# Minibinder variants against a Bys1 family protein

Target, a Bys1 family protein from Hypocreales: MVKVLDLVVLGSALSPLASAIGNARVVNNCPFSVTITPVGNGQQFPPHTIAQGGSYSEPFTSDSQSTGRDLKVTVTPGTPANSPHTVFGYTLAGGTIWYNLSDNGGGHPFQGHRLLQASGNPTCPRNDWPNGVQPSGNQVRNCESNDDVTLTLCA

Starting minibinder: MKFTKTEKKKIRKELIKIYKELLEAIQEGDDDKGKKAYNKLKDVAVKTFGVDEAEFNRQVEKPGDFTASQYHFEGRHHINDLLVILLNAEEIED

Predicted structure:
Amino acid sequence: MVKVLDLVVLGSALSPLASAIGNARVVNNCPFSVTITPVGNGQQFPPHTIAQGGSYSEPFTSDSQSTGRDLKVTVTPGTPANSPHTVFGYTLAGGTIWYNLSDNGGGHPFQGHRLLQASGNPTCPRNDWPNGVQPSGNQVRNCESNDDVTLTLCA
Amino acid sequence: MKFTKTEKKKIRKELIKIYKELLEAIQEGDDDKGKKAYNKLKDVAVKTFGVDEAEFNRQVEKPGDFTASQYHFEGRHHINDLLVILLNAEEIED
């Protein structure tokens, strides 16, 4: 009986394409609780309170009326309607995730605390707010939608 | 603030329409379209919701500084706030 070990390696291994959708994530390193209120098309989704060391995650979302969400972040027990808030916004467009960080309409709930919004892809640009207050300039970024975008509070 | 059921539906449709214009502007890379949609939003915010126009302008009208993508995100943040206010507003009879 002749054994044949076939070691012919043809040059195309079928690598799995990275086709999974990434997540919008919020990580709380602050020594206080924060509340994440997702908002899309004027609909508030259930809020999530995160203690120090906790995190919130949702898959990037798109639909015909809203192509993404605003994740409104408050210091607990504050709400977006009654307290200062920071906004992690995202828009899913095909294979591209657009993301921003904004103090729009919300004051500066994280003044004095570093905020870092970054993709899991290190080549993509980041929003780094060393004092937790929106700096001058454009805070809108984009990356491929198959990596997470993480906002780290008190980074 | 108070709105009839009919007014709530009309205002919601108008805000959603403005959001779609902001979205079209980012898809087309059209900064002027984004600006025009954002100015429509400002008019609704001031006239219908009583928002202070000076505060609204302070955040947006820096010389030559907003692209369609910035109008989209800043506009959506405002629209979402107004839609939540509208949802929670007392509903009165038509």
């Amino acid at each position: 009986m002749v054994k044949v070990l076939d070691l012919v390696v043809l040059g195309s291994a079928l690598s799995p394409l990275a086709s999974a959708i990434g997540n919008a994530r919020v990580v709380n390193n602050c020594p206080f609780s924060v509340t994440i209120t997702p908002v899309g098309n004027g609909q508030q989704f259930p809020p999530h309170t995160i203690a120090q060391g906790g995190s919130y995650s949702e898959p990037f979302t798109s639909d015909s009326q809203s192509t993404g969400r605003d994740l409104k972040v408050t210091v607990t027990p504050g709400t977006p309607a009654n307290s200062p808030h920071t906004v992690f916004g995202y828009t899913l467009a095909g294979g591209t995730i657009w993301y921003n960080l904004s103090d729009n309409g919300g004051g500066h709930p994280f003044q004095g605390h570093r905020l870092l919004q970054a993709s899991g892809n290190p080549t993509c640009p980041r929003n780094d707010w060393p004092n937790g207050v929106q700096p001058s300039g454009n805070q809108v970024r984009n990356c491929e939608s198959n990596d997470d975008v993480t906002l780290t509070l008190c980074a | 603030m108070k709105f009839t059921k009919t007014e709530k539906k009309k205002i919601r449709k108008e805000l959603i329409k403005i959001y779609k214009e902001l979205l079209e502007a980012i898809q087309e890379g059209d900064d002027d379209k984004g600006k025009k949609a954002y100015n429509k939003l400002k008019d609704v915010a001031v006239k219908t919701f009583g928002v202070d126009e000076a505060e609204f302008n302070r955040q947006v009208e820096k010389p030559g500084d907003f692209t369609a993508s910035q109008y989209h995100f800043e506009g959506r943040h405002h629209i979402n706030d107004l839609l939540v206010i509208l949802l929670n507003a007392e509903e009165i009879e038509d």

All structures here were predicted, and every statement about binding was computed from their interfaces rather than measured.

## Design 1: F73Y

The starting binder served as the first template. F73Y added a hydroxyl to a helix 4 ring that lay against target residues G89, Y90, W98, Y99, N100 and V140. The mutation was predicted to be severely damaging and was not kept.

Y73 hydrogen-bonded to the target's T91 and W98 backbone and still touched N100 and V140, but no longer G89, Y90 or Y99. Binder H72 also lost its bond to target T91. The site probably could not fit the hydroxyl without disturbing the ring's packing.

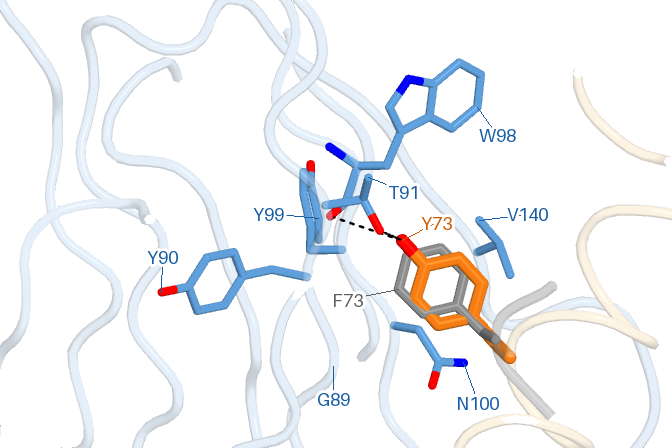
F73Y, with the old side chain in gray, the new one in orange and target residues G89, Y90, T91, W98, Y99, N100 and V140 in blue. Each close-up shows one of several predicted models, with close polar atoms joined by dashes; only those that persist from model to model count as bonds in the text.

## Design 2: F73Q

F73Q replaced the same ring, seated on the target strands around Y90 and W98, with a flexible amide. This design was predicted to bind worse than the template, so F73 stayed.

Q73 touched target N100, Q139 and V140 and bonded to the L101 backbone, but gave up G89, Y90, W98 and Y99. An amide is costly to remove from water, and the new bond likely did not repay the lost nonpolar contact.

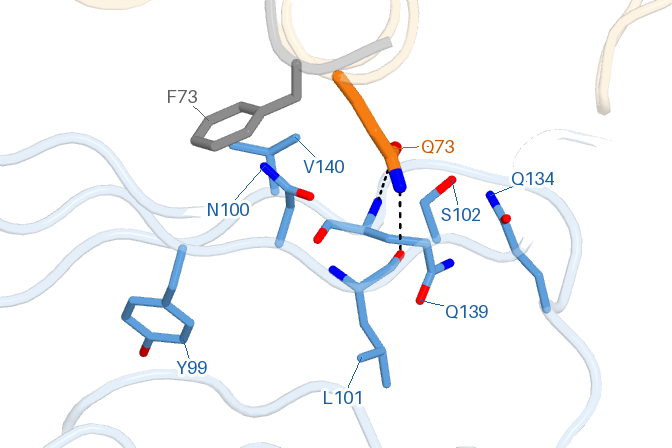
F73Q among target residues including Y99, N100, L101, Q139 and V140.

## Design 3: I26M

In helix 1, I26M exchanged a branched side chain resting on target W98 for a longer, unbranched one. The change was predicted to be advantageous and became part of the template.

M26 reached target T91 as well as W98. Binder Y19 moved its hydrogen bond from target T67 to the G68 backbone, and the binder's own T67 bonded to target N138. Methionine's reach may have helped helix 1 settle against the target.

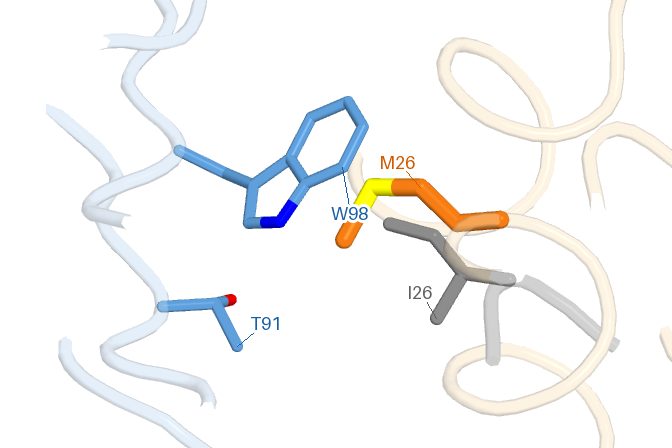
I26M beside target T91 and W98.

## Design 4: Q59F

Q59F put an aromatic ring in helix 3, where the glutamine had touched target G105 and bonded through its own backbone to N104. Predicted binding was worse, and the template was unchanged.

F59 leaned on target N104 without that hydrogen bond, and binder S69 lost its bond to target N138. A bulky ring beside this polar loop may have shifted the binder unfavorably.

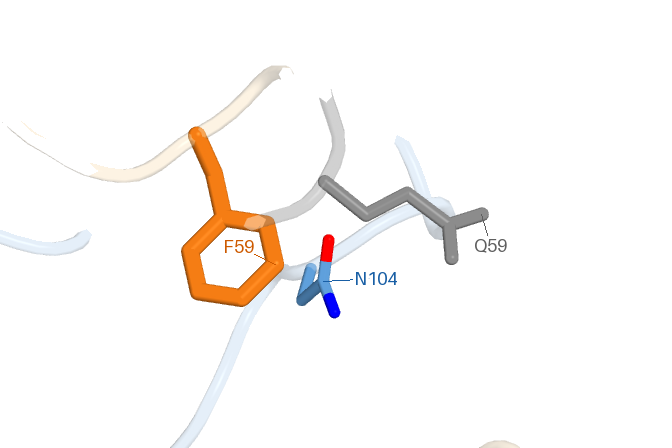
Q59F near target N104, with the old binder overlaid on the new pose.

## Design 5: H72F

Binder H72, in helix 4, hydrogen-bonded to target T91, and H72F made its ring nonpolar. The mutation was predicted to be damaging and was dropped.

F72 still touched T91 but could not bond to it. This suggested that the threonine's hydroxyl was better served by a polar partner.

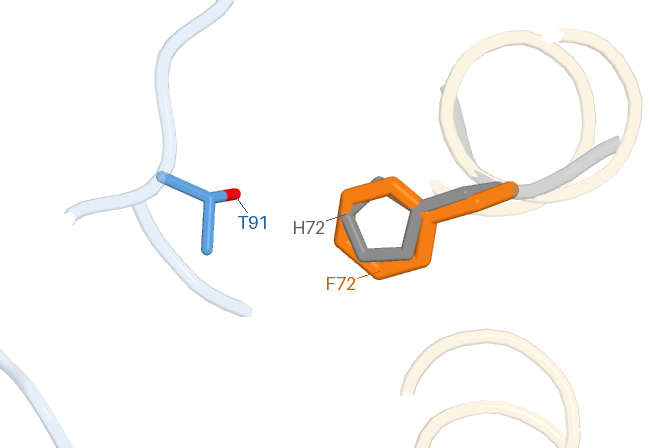
H72F next to target T91.

## Design 6: F73V

F73V shrank the helix 4 side chain that spanned target G89, Y90, W98, Y99, N100 and V140. It was predicted to be tolerated, and the template kept F73.

V73 reached only N100 and V140, while binder Y19 and L23 gained contacts around target T91 that may have compensated. Together with the tyrosine and glutamine results, obtained before I26M, this suggested that nonpolar character mattered more here than aromaticity.

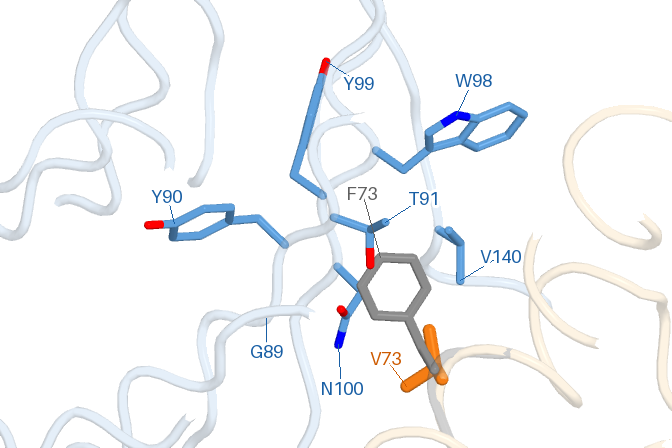
F73V with target G89, Y90, T91, W98, Y99, N100 and V140.

## Design 7: Q59V

Q59V placed a small, branched residue where the helix 3 glutamine met target N104 and G105. The design was predicted to bind about as well as the template and was not carried forward.

V59 made no lasting contact with the target. The glutamine's contacts apparently contributed little in this template, which pointed to bulk as the earlier problem with phenylalanine.

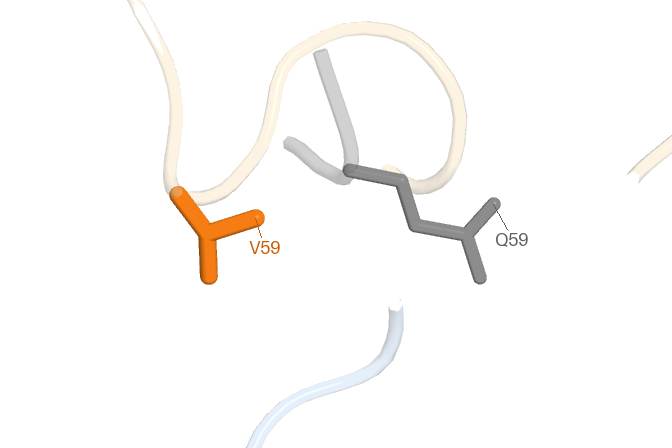
Q59V with the old binder overlaid on the new pose and no target residue near enough to draw.

## Design 8: Q59P

Q59P substituted proline for the same glutamine beside target N104 and G105. This too was predicted to be tolerated, and Q59 remained.

Like valine, P59 did not steadily engage the target. Proline lacks a backbone NH and often distorts helices, but no such cost was evident in the predicted binding.

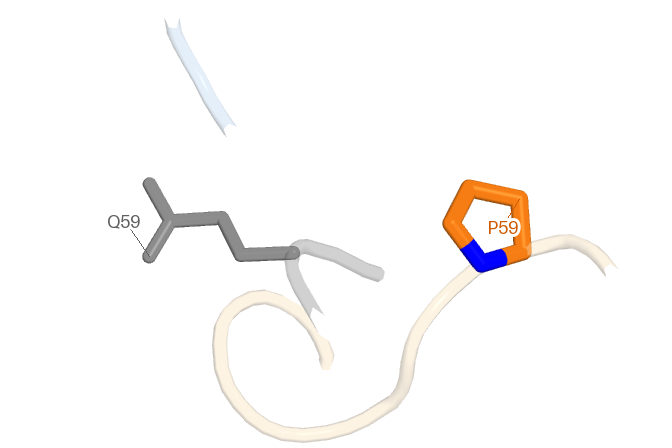
Q59P with the old binder superposed on the new pose and no target residue within drawing range.

## Design 9: E74L

E74L removed the charge from a helix 4 residue that lay against target N104 and hydrogen-bonded to it. Predicted binding was essentially unchanged, and the template retained E74.

L74 only grazed N104, while binder N80 picked up a contact with target G40. The glutamate's bond was probably worth little overall, as is common where water can supply a substitute.

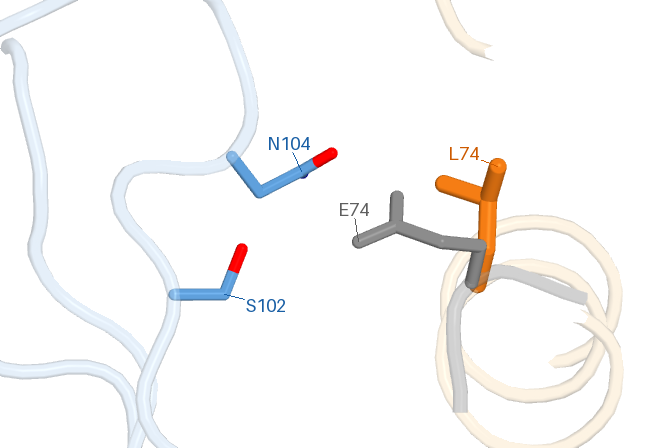
E74L near target S102 and N104.

## Design 10: P63Y

P63Y introduced tyrosine at a helix 3 position where proline had no consistent target contact. The design was predicted to bind better and became the template, now carrying I26M and P63Y.

Y63 lay against target Q134 and S136 and bonded to the Q134 backbone. Nearby, binder R58 bonded to the target's N104 backbone, and binder Q59 to target S102 and Q134. The gain plausibly came from engaging more of helix 3, although adding tyrosine could not be separated from removing proline.

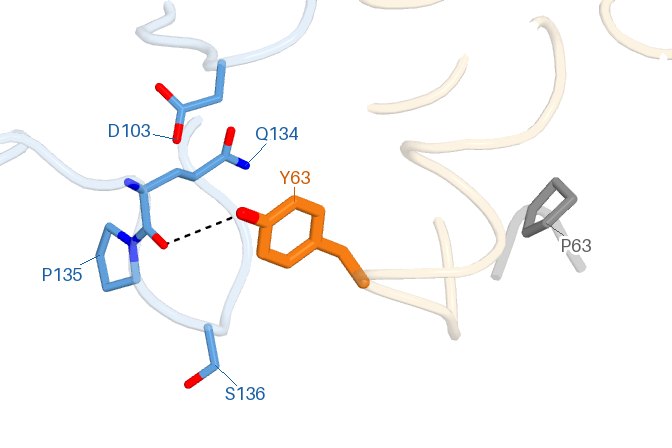
P63Y with target D103, Q134, P135 and S136, the old binder overlaid on the new pose.

## Design 11: Q70E

Q70E gave a negative charge to a helix 4 side chain resting against target N138. The mutation was predicted to be tolerated but was not adopted.

E70 kept that contact, though binder H77 no longer touched target V87. The two side chains have similar shapes, and the contact with N138 seemed indifferent to charge.

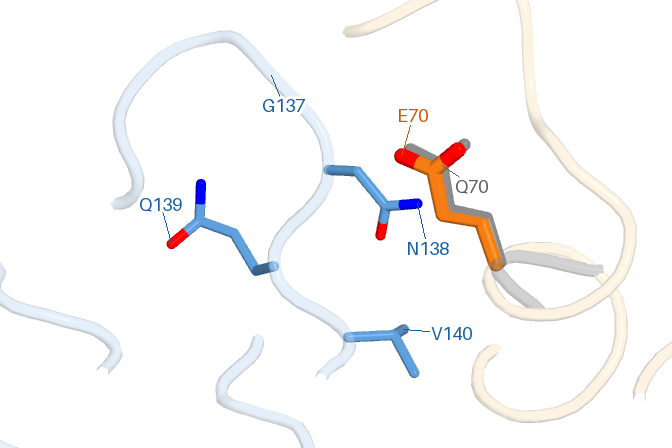
Q70E alongside target G137, N138, Q139 and V140.

## Design 12: Q59P

Q59P was made in the template containing Y63, where the glutamine bonded to target S102 and Q134 and touched N104. This time it was predicted to be damaging, and Q59 was kept.

P59 had no stable target contact, and hydrogen bonds from binder R58, Y63 and E74 to the target also disappeared. Q59 had apparently become part of a polar network, so a substitution tolerated earlier now carried a cost.

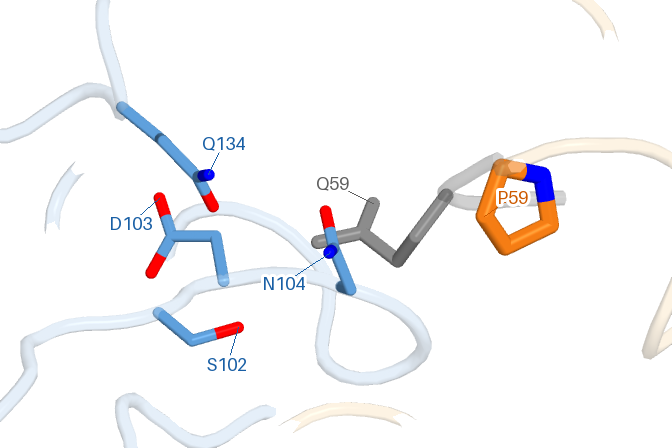
Q59P facing target S102, D103, N104 and Q134.

## Design 13: L23K

L23K put a positive charge in helix 1, where leucine only brushed target T91. The design was predicted to bind much like the template, which stayed as it was.

K23 touched target T91 and formed a salt bridge with target D63, but binder Y19 and E74 lost hydrogen bonds. Those losses, or the cost of partly dehydrating the charges, may have cancelled the benefit.

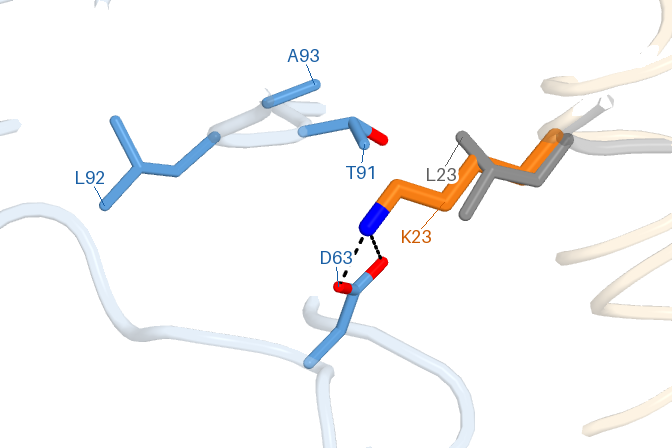
L23K with target D63, T91, L92 and A93.

## Design 14: R76Q

R76Q shortened and neutralized a helix 4 residue. The arginine had stretched along target T67 to D70, forming a salt bridge with D70 and hydrogen bonds to T91 and the backbones of T67, R69 and Y90. The mutation was predicted to be advantageous and joined I26M and P63Y in the template.

Q76 touched target G68, kept the bonds to R69, Y90 and T91, and hydrogen-bonded to D70. Binder N80 traded bonds to the target's G42 and T67 backbones for a bond to the G68 backbone. A compact amide probably satisfied this polar site with less crowding or a smaller cost of burial.

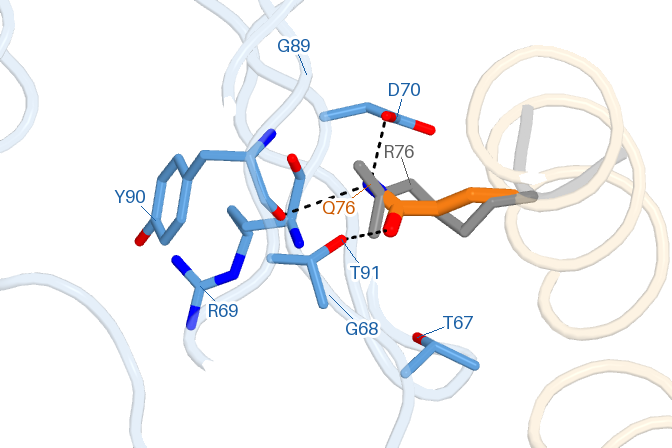
R76Q amid target T67, G68, R69, D70, G89, Y90 and T91.

## Design 15: Q70E

Q70E was repeated in the template containing Q76, where binder Q70 still touched target N138. Again it was predicted to be tolerated and was not retained.

E70 stayed against N138, while binder R12 and K20 gained bonds to the backbones of target Q65 and S64. These additions brought no evident benefit, and position 70 again seemed to accept either an amide or an acid.

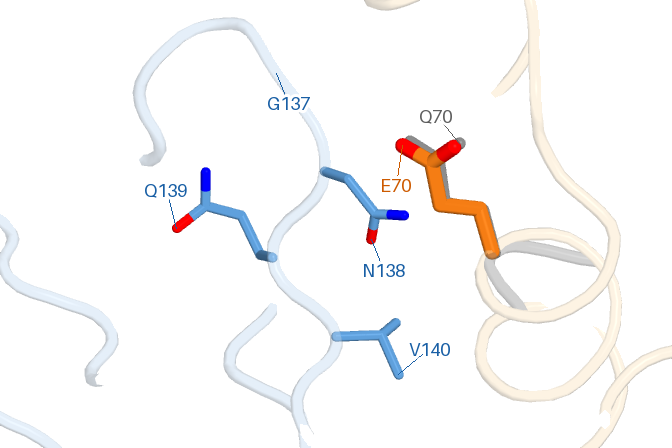
Q70E beside target G137, N138, Q139 and V140.

## Design 16: S69A

S69A removed the hydroxyl from a helix 4 serine that bonded to target N138 and touched V140. Binding was predicted to be about the same, so S69 stayed.

A69 kept the V140 contact without the hydrogen bond. That bond was likely dispensable, perhaps because binder T67 and Q70 also engaged target N138.

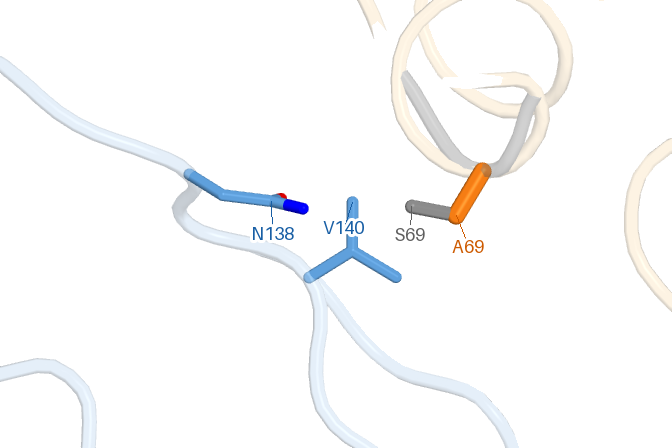
S69A next to target N138 and V140.

## Final design

The best overall was design 14, which carried I26M, P63Y and R76Q. It was predicted to bind far better than the starting binder, and its interface was modelled with confidence.

Final sequence: MKFTKTEKKKIRKELIKIYKELLEAMQEGDDDKGKKAYNKLKDVAVKTFGVDEAEFNRQVEKYGDFTASQYHFEGQHHINDLLVILLNAEEIED

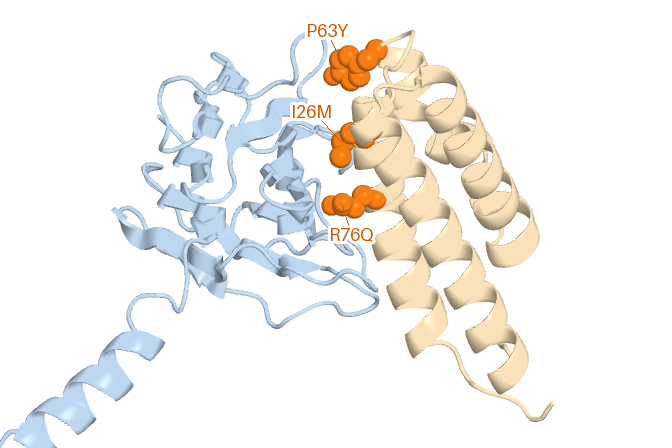
The final complex, with the target in pale blue, the binder in pale orange and side chains that differ from the start as orange spheres.

## What the target wants from a binder

The predictions favored an interface centered on binder helix 4, with a nonpolar side chain at position 73 facing target N100 and V140. Beside it they favored hydrogen-bonding residues: histidine at 72 for target T91, and glutamine over arginine at 76 for target D70, T91 and the nearby backbone. Binder H77, N80 and D81 also made contacts, the last a salt bridge with target K72, but were never varied.

On the flanking helices, the predictions favored methionine at 26 against target W98 and tyrosine at 63 against target Q134. With that tyrosine present, glutamine at 59 was preferred to proline. Binder positions 23, 69, 70 and 74 tolerated the substitutions tried, and an added salt bridge at 23 gave no net predicted gain.

The changes to avoid, by these predictions, were tyrosine or glutamine at 73, phenylalanine at 59 or 72, and proline at 59 once that position had joined the hydrogen-bond network around target S102 and Q134.